Side-chain swaps in a minibinder against cobalt-precorrin-5B (C(1))-methyltransferase

The target was cobalt-precorrin-5B (C(1))-methyltransferase from the Terrabacteria group.

Target sequence: MLKRLREGYTTGMCAAAAAKAAALLLFRGEAPAAVTVVTPAGRELRLPVAVAVRGEGWARCGVVKDAGDDPDVTDGLTIFAEVRPAPAGIVLRGGEGVGVVTRPGLPVPVGEPAINPVPRQVILREVAAVLPPGRGAEVTISVPGGAEVAERTFNPRLGIVGGISIMGTTGIVKQM

Starting minibinder: QNVELLKDSLETYQELMKEAQRLKKKLDDLEKNGDEDDEEDIAEYKEALAEYKYMIQAMKEIIEEEKAQQQ

Predicted complex (target, then binder):
Amino acid sequence: MLKRLREGYTTGMCAAAAAKAAALLLFRGEAPAAVTVVTPAGRELRLPVAVAVRGEGWARCGVVKDAGDDPDVTDGLTIFAEVRPAPAGIVLRGGEGVGVVTRPGLPVPVGEPAINPVPRQVILREVAAVLPPGRGAEVTISVPGGAEVAERTFNPRLGIVGGISIMGTTGIVKQM
Amino acid sequence: QNVELLKDSLETYQELMKEAQRLKKKLDDLEKNGDEDDEEDIAEYKEALAEYKYMIQAMKEIIEEEKAQQQ
């Protein structure tokens, strides 16, 4: 049984690890069994990569959200990132199972995927570190089963529709 | 219908407040009794509290809208 670090099992760190792994696979041809990502506080976490698939002009990797002894409705979901080349910059999107914000007042603007600002910064930083100079990426985060799980979270009441949120916390923040 | 919706929103708000208070107490304990090894835990509790503050404010606005609809 793997011992886990508390920070390494947030949906945000799982998404960052999946995105970094997919970028490594796409841009460098590397398929590591685990990737190291850096938390907002500067700590290095090593997360296993459960799924790695490459196609023509894209790569997709999945990291299992394993909260261990922390209660969380998202435990056991696989957080996927699919990476495709882009002309410049990094575009972050939400796919299946990631909610869309429909009300103002949350830190994510209306119409955007429910990827909170701190996890967003981590995802962007980890992908940027892998990109070749002058290249960009399109990163899509998805969570199969996330729409069903989201009905047991605060999201419907907060106007976050169709999926879970990608957050920088786990086991510390109760989700309904 | 509207009464039941408001009741559910108030319960959600109260639950969010309880969780924020729990997190705040844990953060206060860490800041008083912790050392350099606790800096990442402190940062995580601060991030969690910030997320809860946004959710609490959003629920306040939802509740105000629901109260206005009931007149």

Nothing was measured in the laboratory: every structure and every outcome was a computed prediction.

1. With E47I, the first mutant was predicted to outperform the starting design as a binder of the target. On the binder's second helix, E47 had rested against target V118 and G168, whereas isoleucine lay against V118 and P40. Valine and proline offer a charged group little compensation for lost water, so a branched hydrocarbon probably suited this patch better. Elsewhere, binder R22 gained a salt bridge to target D70, binder E44 a hydrogen bond to target T39, and binder M55 a contact with target M167. This mutant became the template, the best design so far and the base for further swaps.

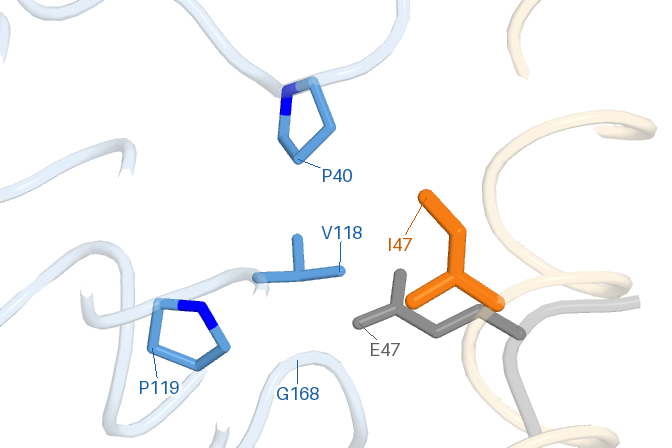
E47I beside target P40, V118, P119 and G168, with the old side chain in gray, the new one in orange and target residues in blue. The close-ups each come from a single predicted structure, whose polar contacts are dashed; the discussion ignores those that don't recur across predictions.

2. With L16I, the binder was expected to bind the target much as before. Leucine at this position on the first helix touched target F154, and so did isoleucine, which suggested that either aliphatic shape could serve beside the aromatic ring. The salt bridges from binder D41 and E44 to target R43 disappeared, as did the contact between binder M55 and target M167, at no evident cost. The template kept L16.

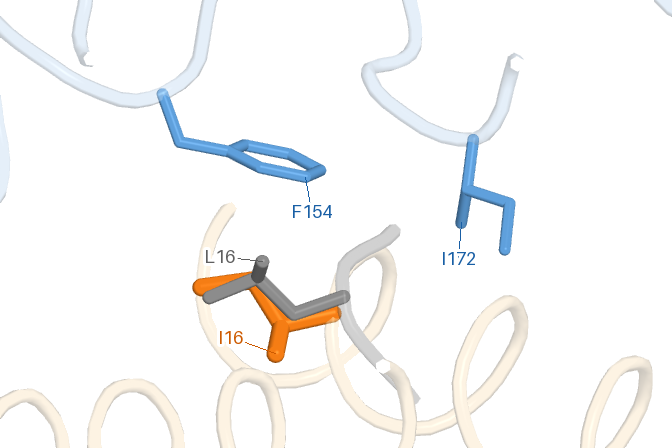
L16I with target F154 and I172.

3. E44N was computed to be binding-neutral. Binder E44, on the second helix, had made a salt bridge to target R43, a hydrogen bond to T39 and a contact with A41, but it also sat near the like charge of target E7. Asparagine held no lasting contact, and binder D41 lost its bridge to R43, while binder E40 took up hydrogen bonding to T39. Relief of repulsion and this substitute bond may have offset the losses. The swap was not kept.

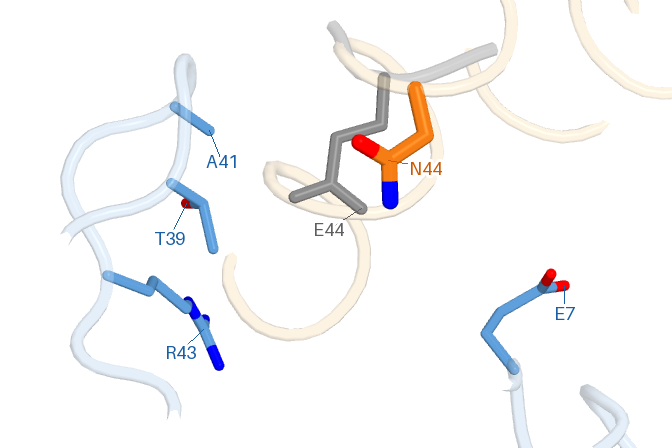
E44N with target E7, T39, A41 and R43.

4. The K26V/E40A mutant roughly matched the template in predicted binding. Binder K26, on the first helix, had only grazed target D70, and valine found no regular partner. On the second helix, alanine at position 40 still touched target R43 but gave up the glutamate's salt bridge to it and its contact with target A41. That bridge thus seemed dispensable, as ion pairs exposed to water often are. Neither swap was carried forward.

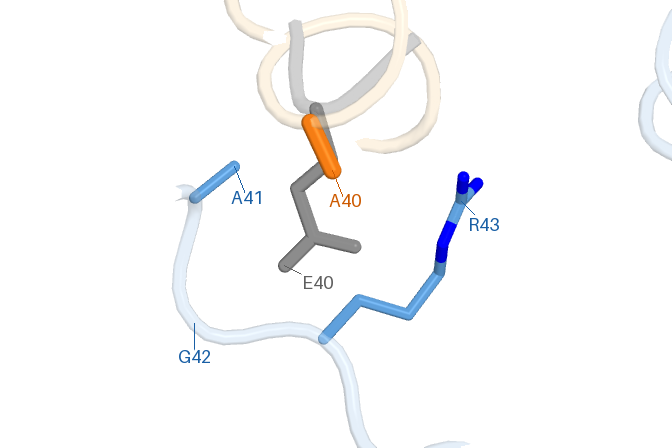
E40A with target A41, G42 and R43.

5. With E15Q/E39I/E40D, the binder was predicted to hold the target about as well as the template did. Glutamine at position 15, on the first helix, leaned on target F154 just as glutamate had, and binder position 39 engaged the target with neither side chain. The shorter acid at position 40 stayed against target A41 and R43 without the salt bridge, and binder E44 lost its hydrogen bond to target T39. The preserved packing may explain why so little changed. The template stayed as it was.

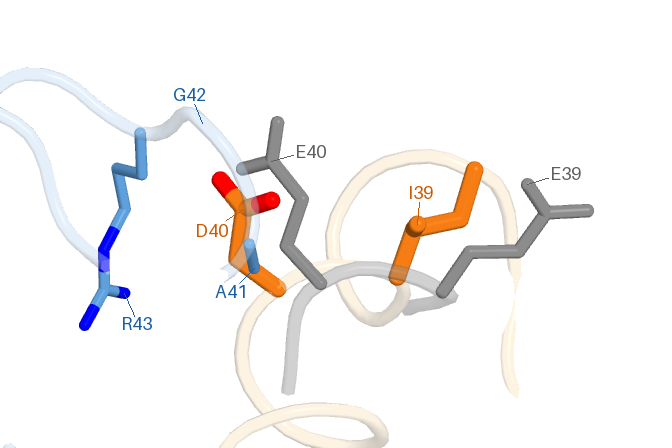
E40D and E39I with target A41, G42 and R43.

6. E15A/L16E/E65F was a predicted loss for binding. Binder positions 15 and 16 both came away from target F154, plausibly because alanine was too short and glutamate a poor replacement for leucine beside a nonpolar ring. Near the end of the second helix, position 65 traded a salt bridge with target R103 for contacts with the target loop at G105, L106 and P107. The binder also sat differently on the target, so no single swap could be blamed. All three were discarded.

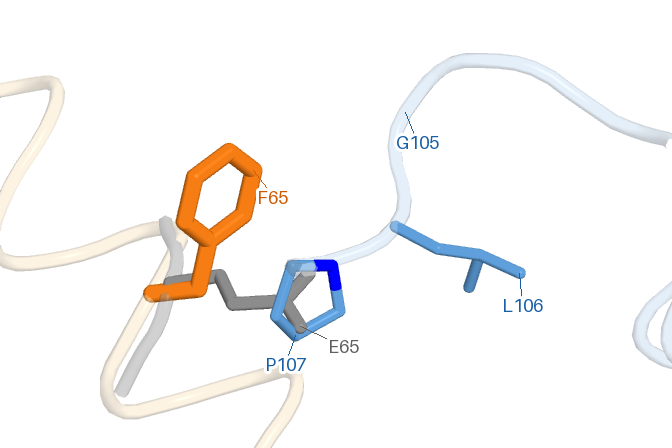
E65F with target G105, L106 and P107, the old binder superimposed on the new pose.

7. With E15Q/A48G in place, the mutant was computed to outperform the template. Binder Q15 kept the contact with target F154 and also reached target Q175, hydrogen bonding to its backbone. On the second helix, A48 had pressed against target T169, which glycine only brushed. Nearby, binder I47 gained contact with target G168, binder E40 replaced E44 in bonding to target T39, and binder E40 and D41 lost their bridges to target R43. Removing a methyl group may have let the helix settle differently, but this mutant did not separate the two swaps. Both joined E47I in the template.

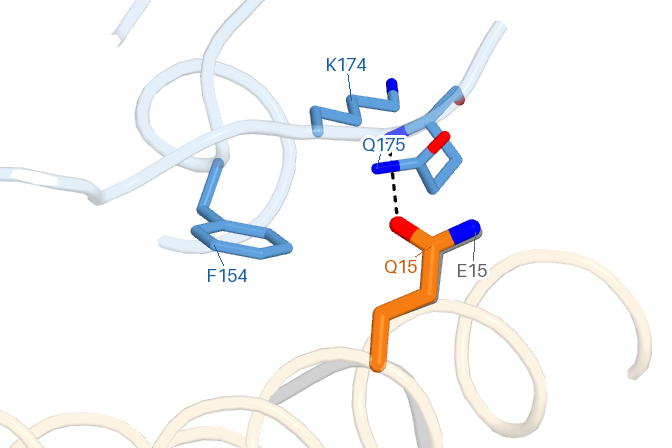
E15Q with target F154, K174 and Q175.

8. With D29Y, the binder was expected to bind essentially as before. Neither aspartate nor tyrosine at this first-helix position made a persistent contact with the target. A large aromatic side chain presumably had nothing to add where no target surface lay within reach, and the template kept D29.

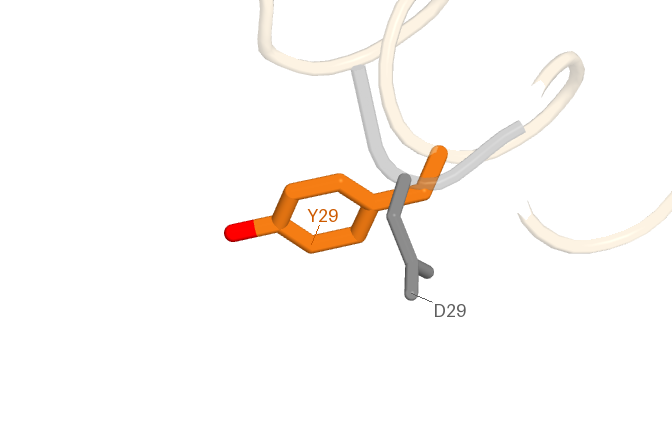
D29Y, with no target residue near enough to be drawn.

9. E44N, now made on the newer template, was again binding-neutral in the prediction. By this stage binder E44 only skimmed target T10, G168, T169 and T170, and asparagine made similarly faint contact with G168 and T169. Binder Y45 gained a hydrogen bond to target E7, while binder M59 drew away from target R157 and L158. Two neutral results in different settings suggested that position 44 did not need its charge. The swap was left out.

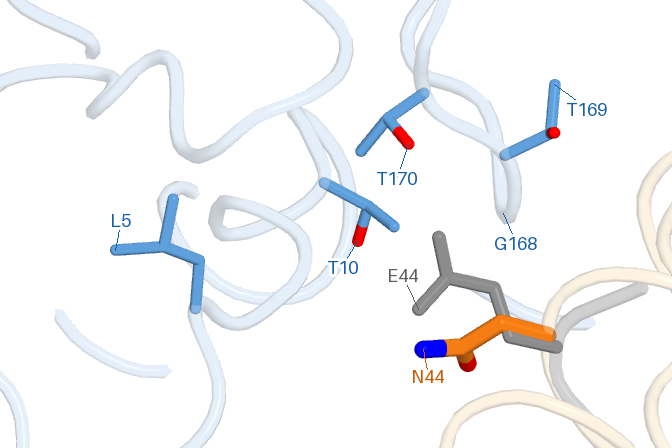
E44N with target L5, T10, G168, T169 and T170.

10. The E40D/Y54W/A58L mutant was predicted to surpass the template as a binder of the target. All three swaps lay on the second helix. Binder A58 had scarcely reached target L106 and L158, whereas leucine nestled against both and against R103. Tryptophan at position 54 kept the tyrosine's contact with target P107 and exchanged L106 for P117. Aspartate at position 40 retained the hydrogen bond to target T39 and the contact with R43, though it came close to the like charge of E7.

Elsewhere, binder S9 gained a hydrogen bond to target R157, and binder E39 and D41 formed salt bridges with target R43 and R6, respectively. Burial of more nonpolar surface by the two larger side chains was a plausible reason for the gain, but neither was tested alone. All three swaps entered the template.

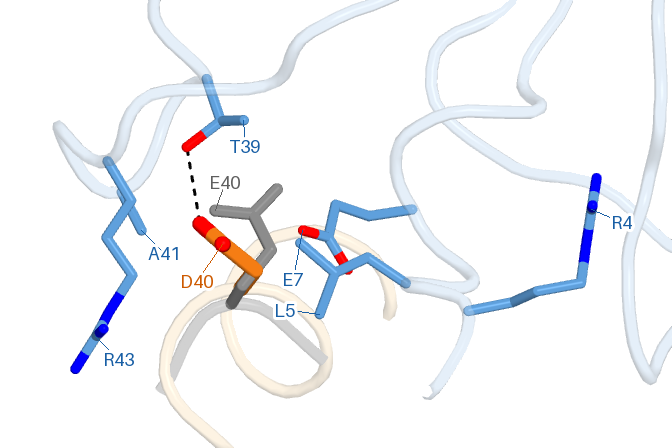
E40D with target residues including E7, T39, A41 and R43.

11. With E36F/D40L, the binder was expected to bind the target less avidly. Binder E36, on the second helix, had been in marginal contact with target R43, and phenylalanine found nothing to hold. Leucine at position 40 lay against target A41 and R43 but could not make the aspartate's hydrogen bond to T39, which passed to binder E44. Binder E39 lost its bridge to R43, and binder D41 switched from target R6 to R43. Since alanine had been tolerated at position 40 in an earlier template, the trouble may have been greasy bulk in a polar region more than the missing acid, though the two swaps were not separated. Both were dropped.

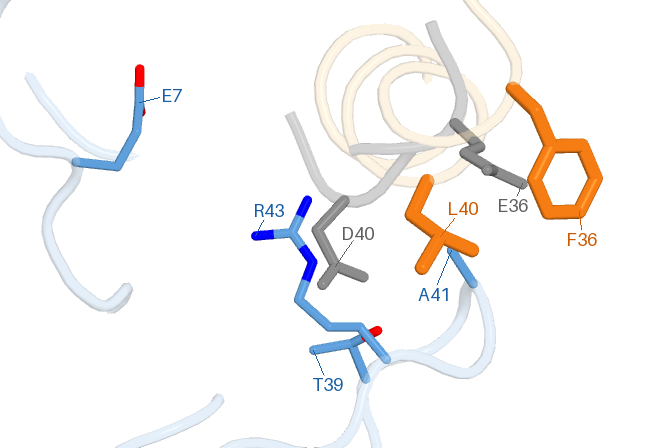
D40L and E36F with target E7, T39, A41 and R43.

12. Q15E, a return to the starting residue, was computed to be neutral for binding. Glutamate still touched target F154 and K174 but lost the glutamine's contact and backbone hydrogen bond with Q175. That bond therefore seemed to matter little here, hinting that A48G had contributed to the seventh mutant's gain, although the template had changed since then. Q15 stayed.

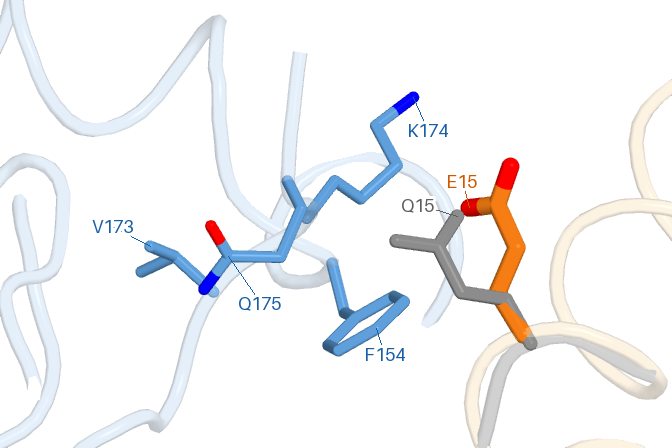
Q15E with target F154, V173, K174 and Q175.

13. I47K left the template as the far better predicted binder. Binder I47 had fitted against target P40, V118 and G168. With lysine there, the binder could not be placed reliably on the target, so no new contacts could be read. The likely cause was the cost of pushing a charge into a nonpolar patch, which agreed with isoleucine having also beaten glutamate at this position. The template kept I47.

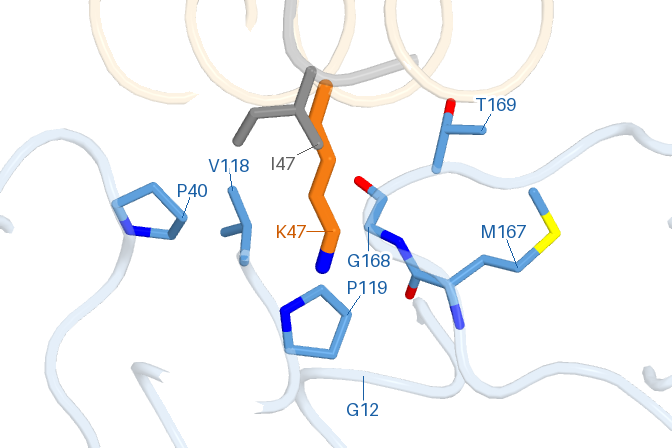
I47K, overlaid on the earlier design's pose, with target residues including P40, V118, P119, M167 and G168.

14. With E66Q, the binder was predicted to bind about as avidly as before. Binder E66, late in the second helix, had formed a salt bridge with target R157, while the neutral amide had no stable partner. The links from binder S9 to target R157 and from binder D41 to target R6 also went. Binder E51 and Y52 gained hydrogen bonds to the target backbone at T169 and G171, respectively, which may have compensated. The swap was not adopted.

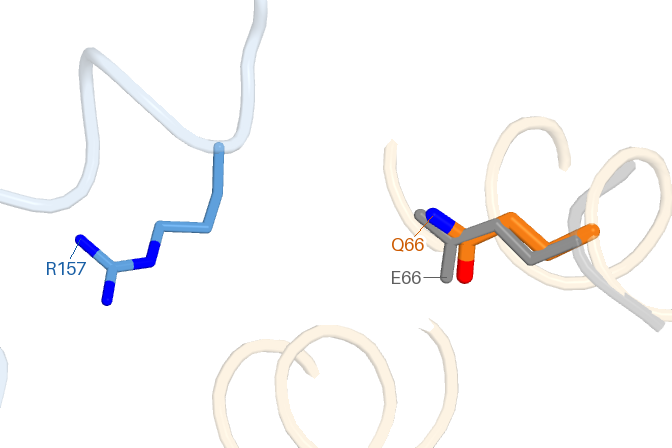
E66Q with target R157.

15. A43D was a loss for modelled binding. Both alanine and aspartate at this second-helix position sat against target A41, so the contacts alone did not explain the result. One possibility was that a carboxylate paid to shed water beside a methyl group that offered nothing in return. The template kept A43.

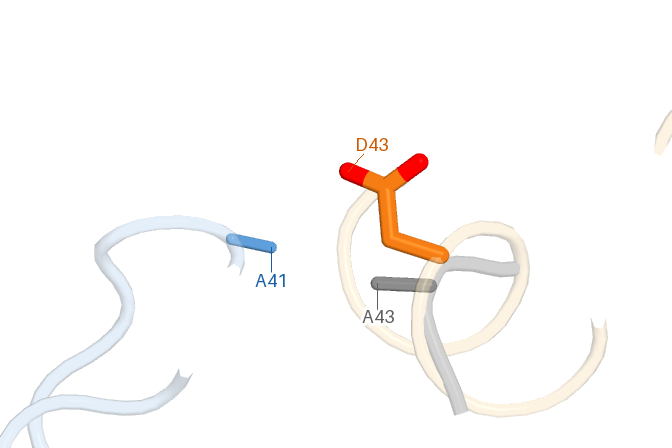
A43D with target A41.

The best design overall was the tenth mutant, which carried E15Q/E40D/E47I/A48G/Y54W/A58L. It was predicted to bind far better than the starting design, and its interface was modelled with confidence.

Final minibinder: QNVELLKDSLETYQQLMKEAQRLKKKLDDLEKNGDEDDEDDIAEYKIGLAEYKWMIQLMKEIIEEEKAQQQ

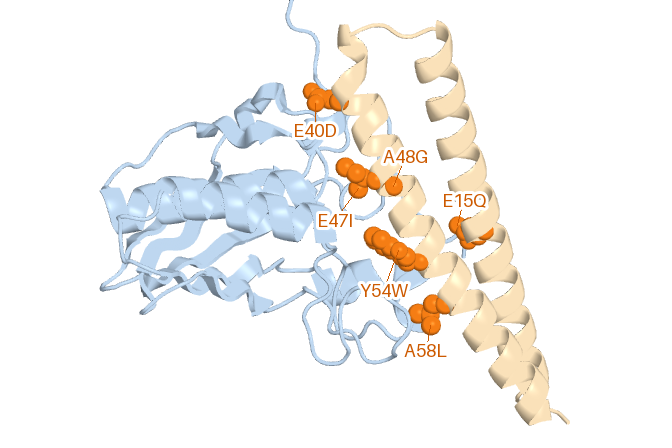
The whole final complex, with the target in pale blue, the binder in pale orange and the side chains that differ from the start as orange spheres.

The predictions favored, most clearly, a nonpolar side chain such as isoleucine at binder position 47, against target P40, V118 and G168. They also favored large hydrophobic residues further along that helix, with W54 on target P107 and P117 and L58 on target R103, L106 and L158, although these arrived together and with D40. Glycine at 48 was favored in company with Q15, and alanine was preferred to aspartate at 43. Binder E51 hydrogen bonded to target N116 and the G168 backbone in both the starting and final designs, but was never varied.

On the first helix, the favored designs covered target F154 with binder T12, glutamine or glutamate at 15, and an aliphatic residue at 16. Individual salt bridges from binder positions 40, 44 and 66 appeared dispensable. The changes to avoid, by these predictions, were a charge at 47, an acid at 43, bulky hydrophobic residues at 36 and 40 together, and the combination that stripped the contacts of positions 15 and 16 from F154 while placing phenylalanine at 65.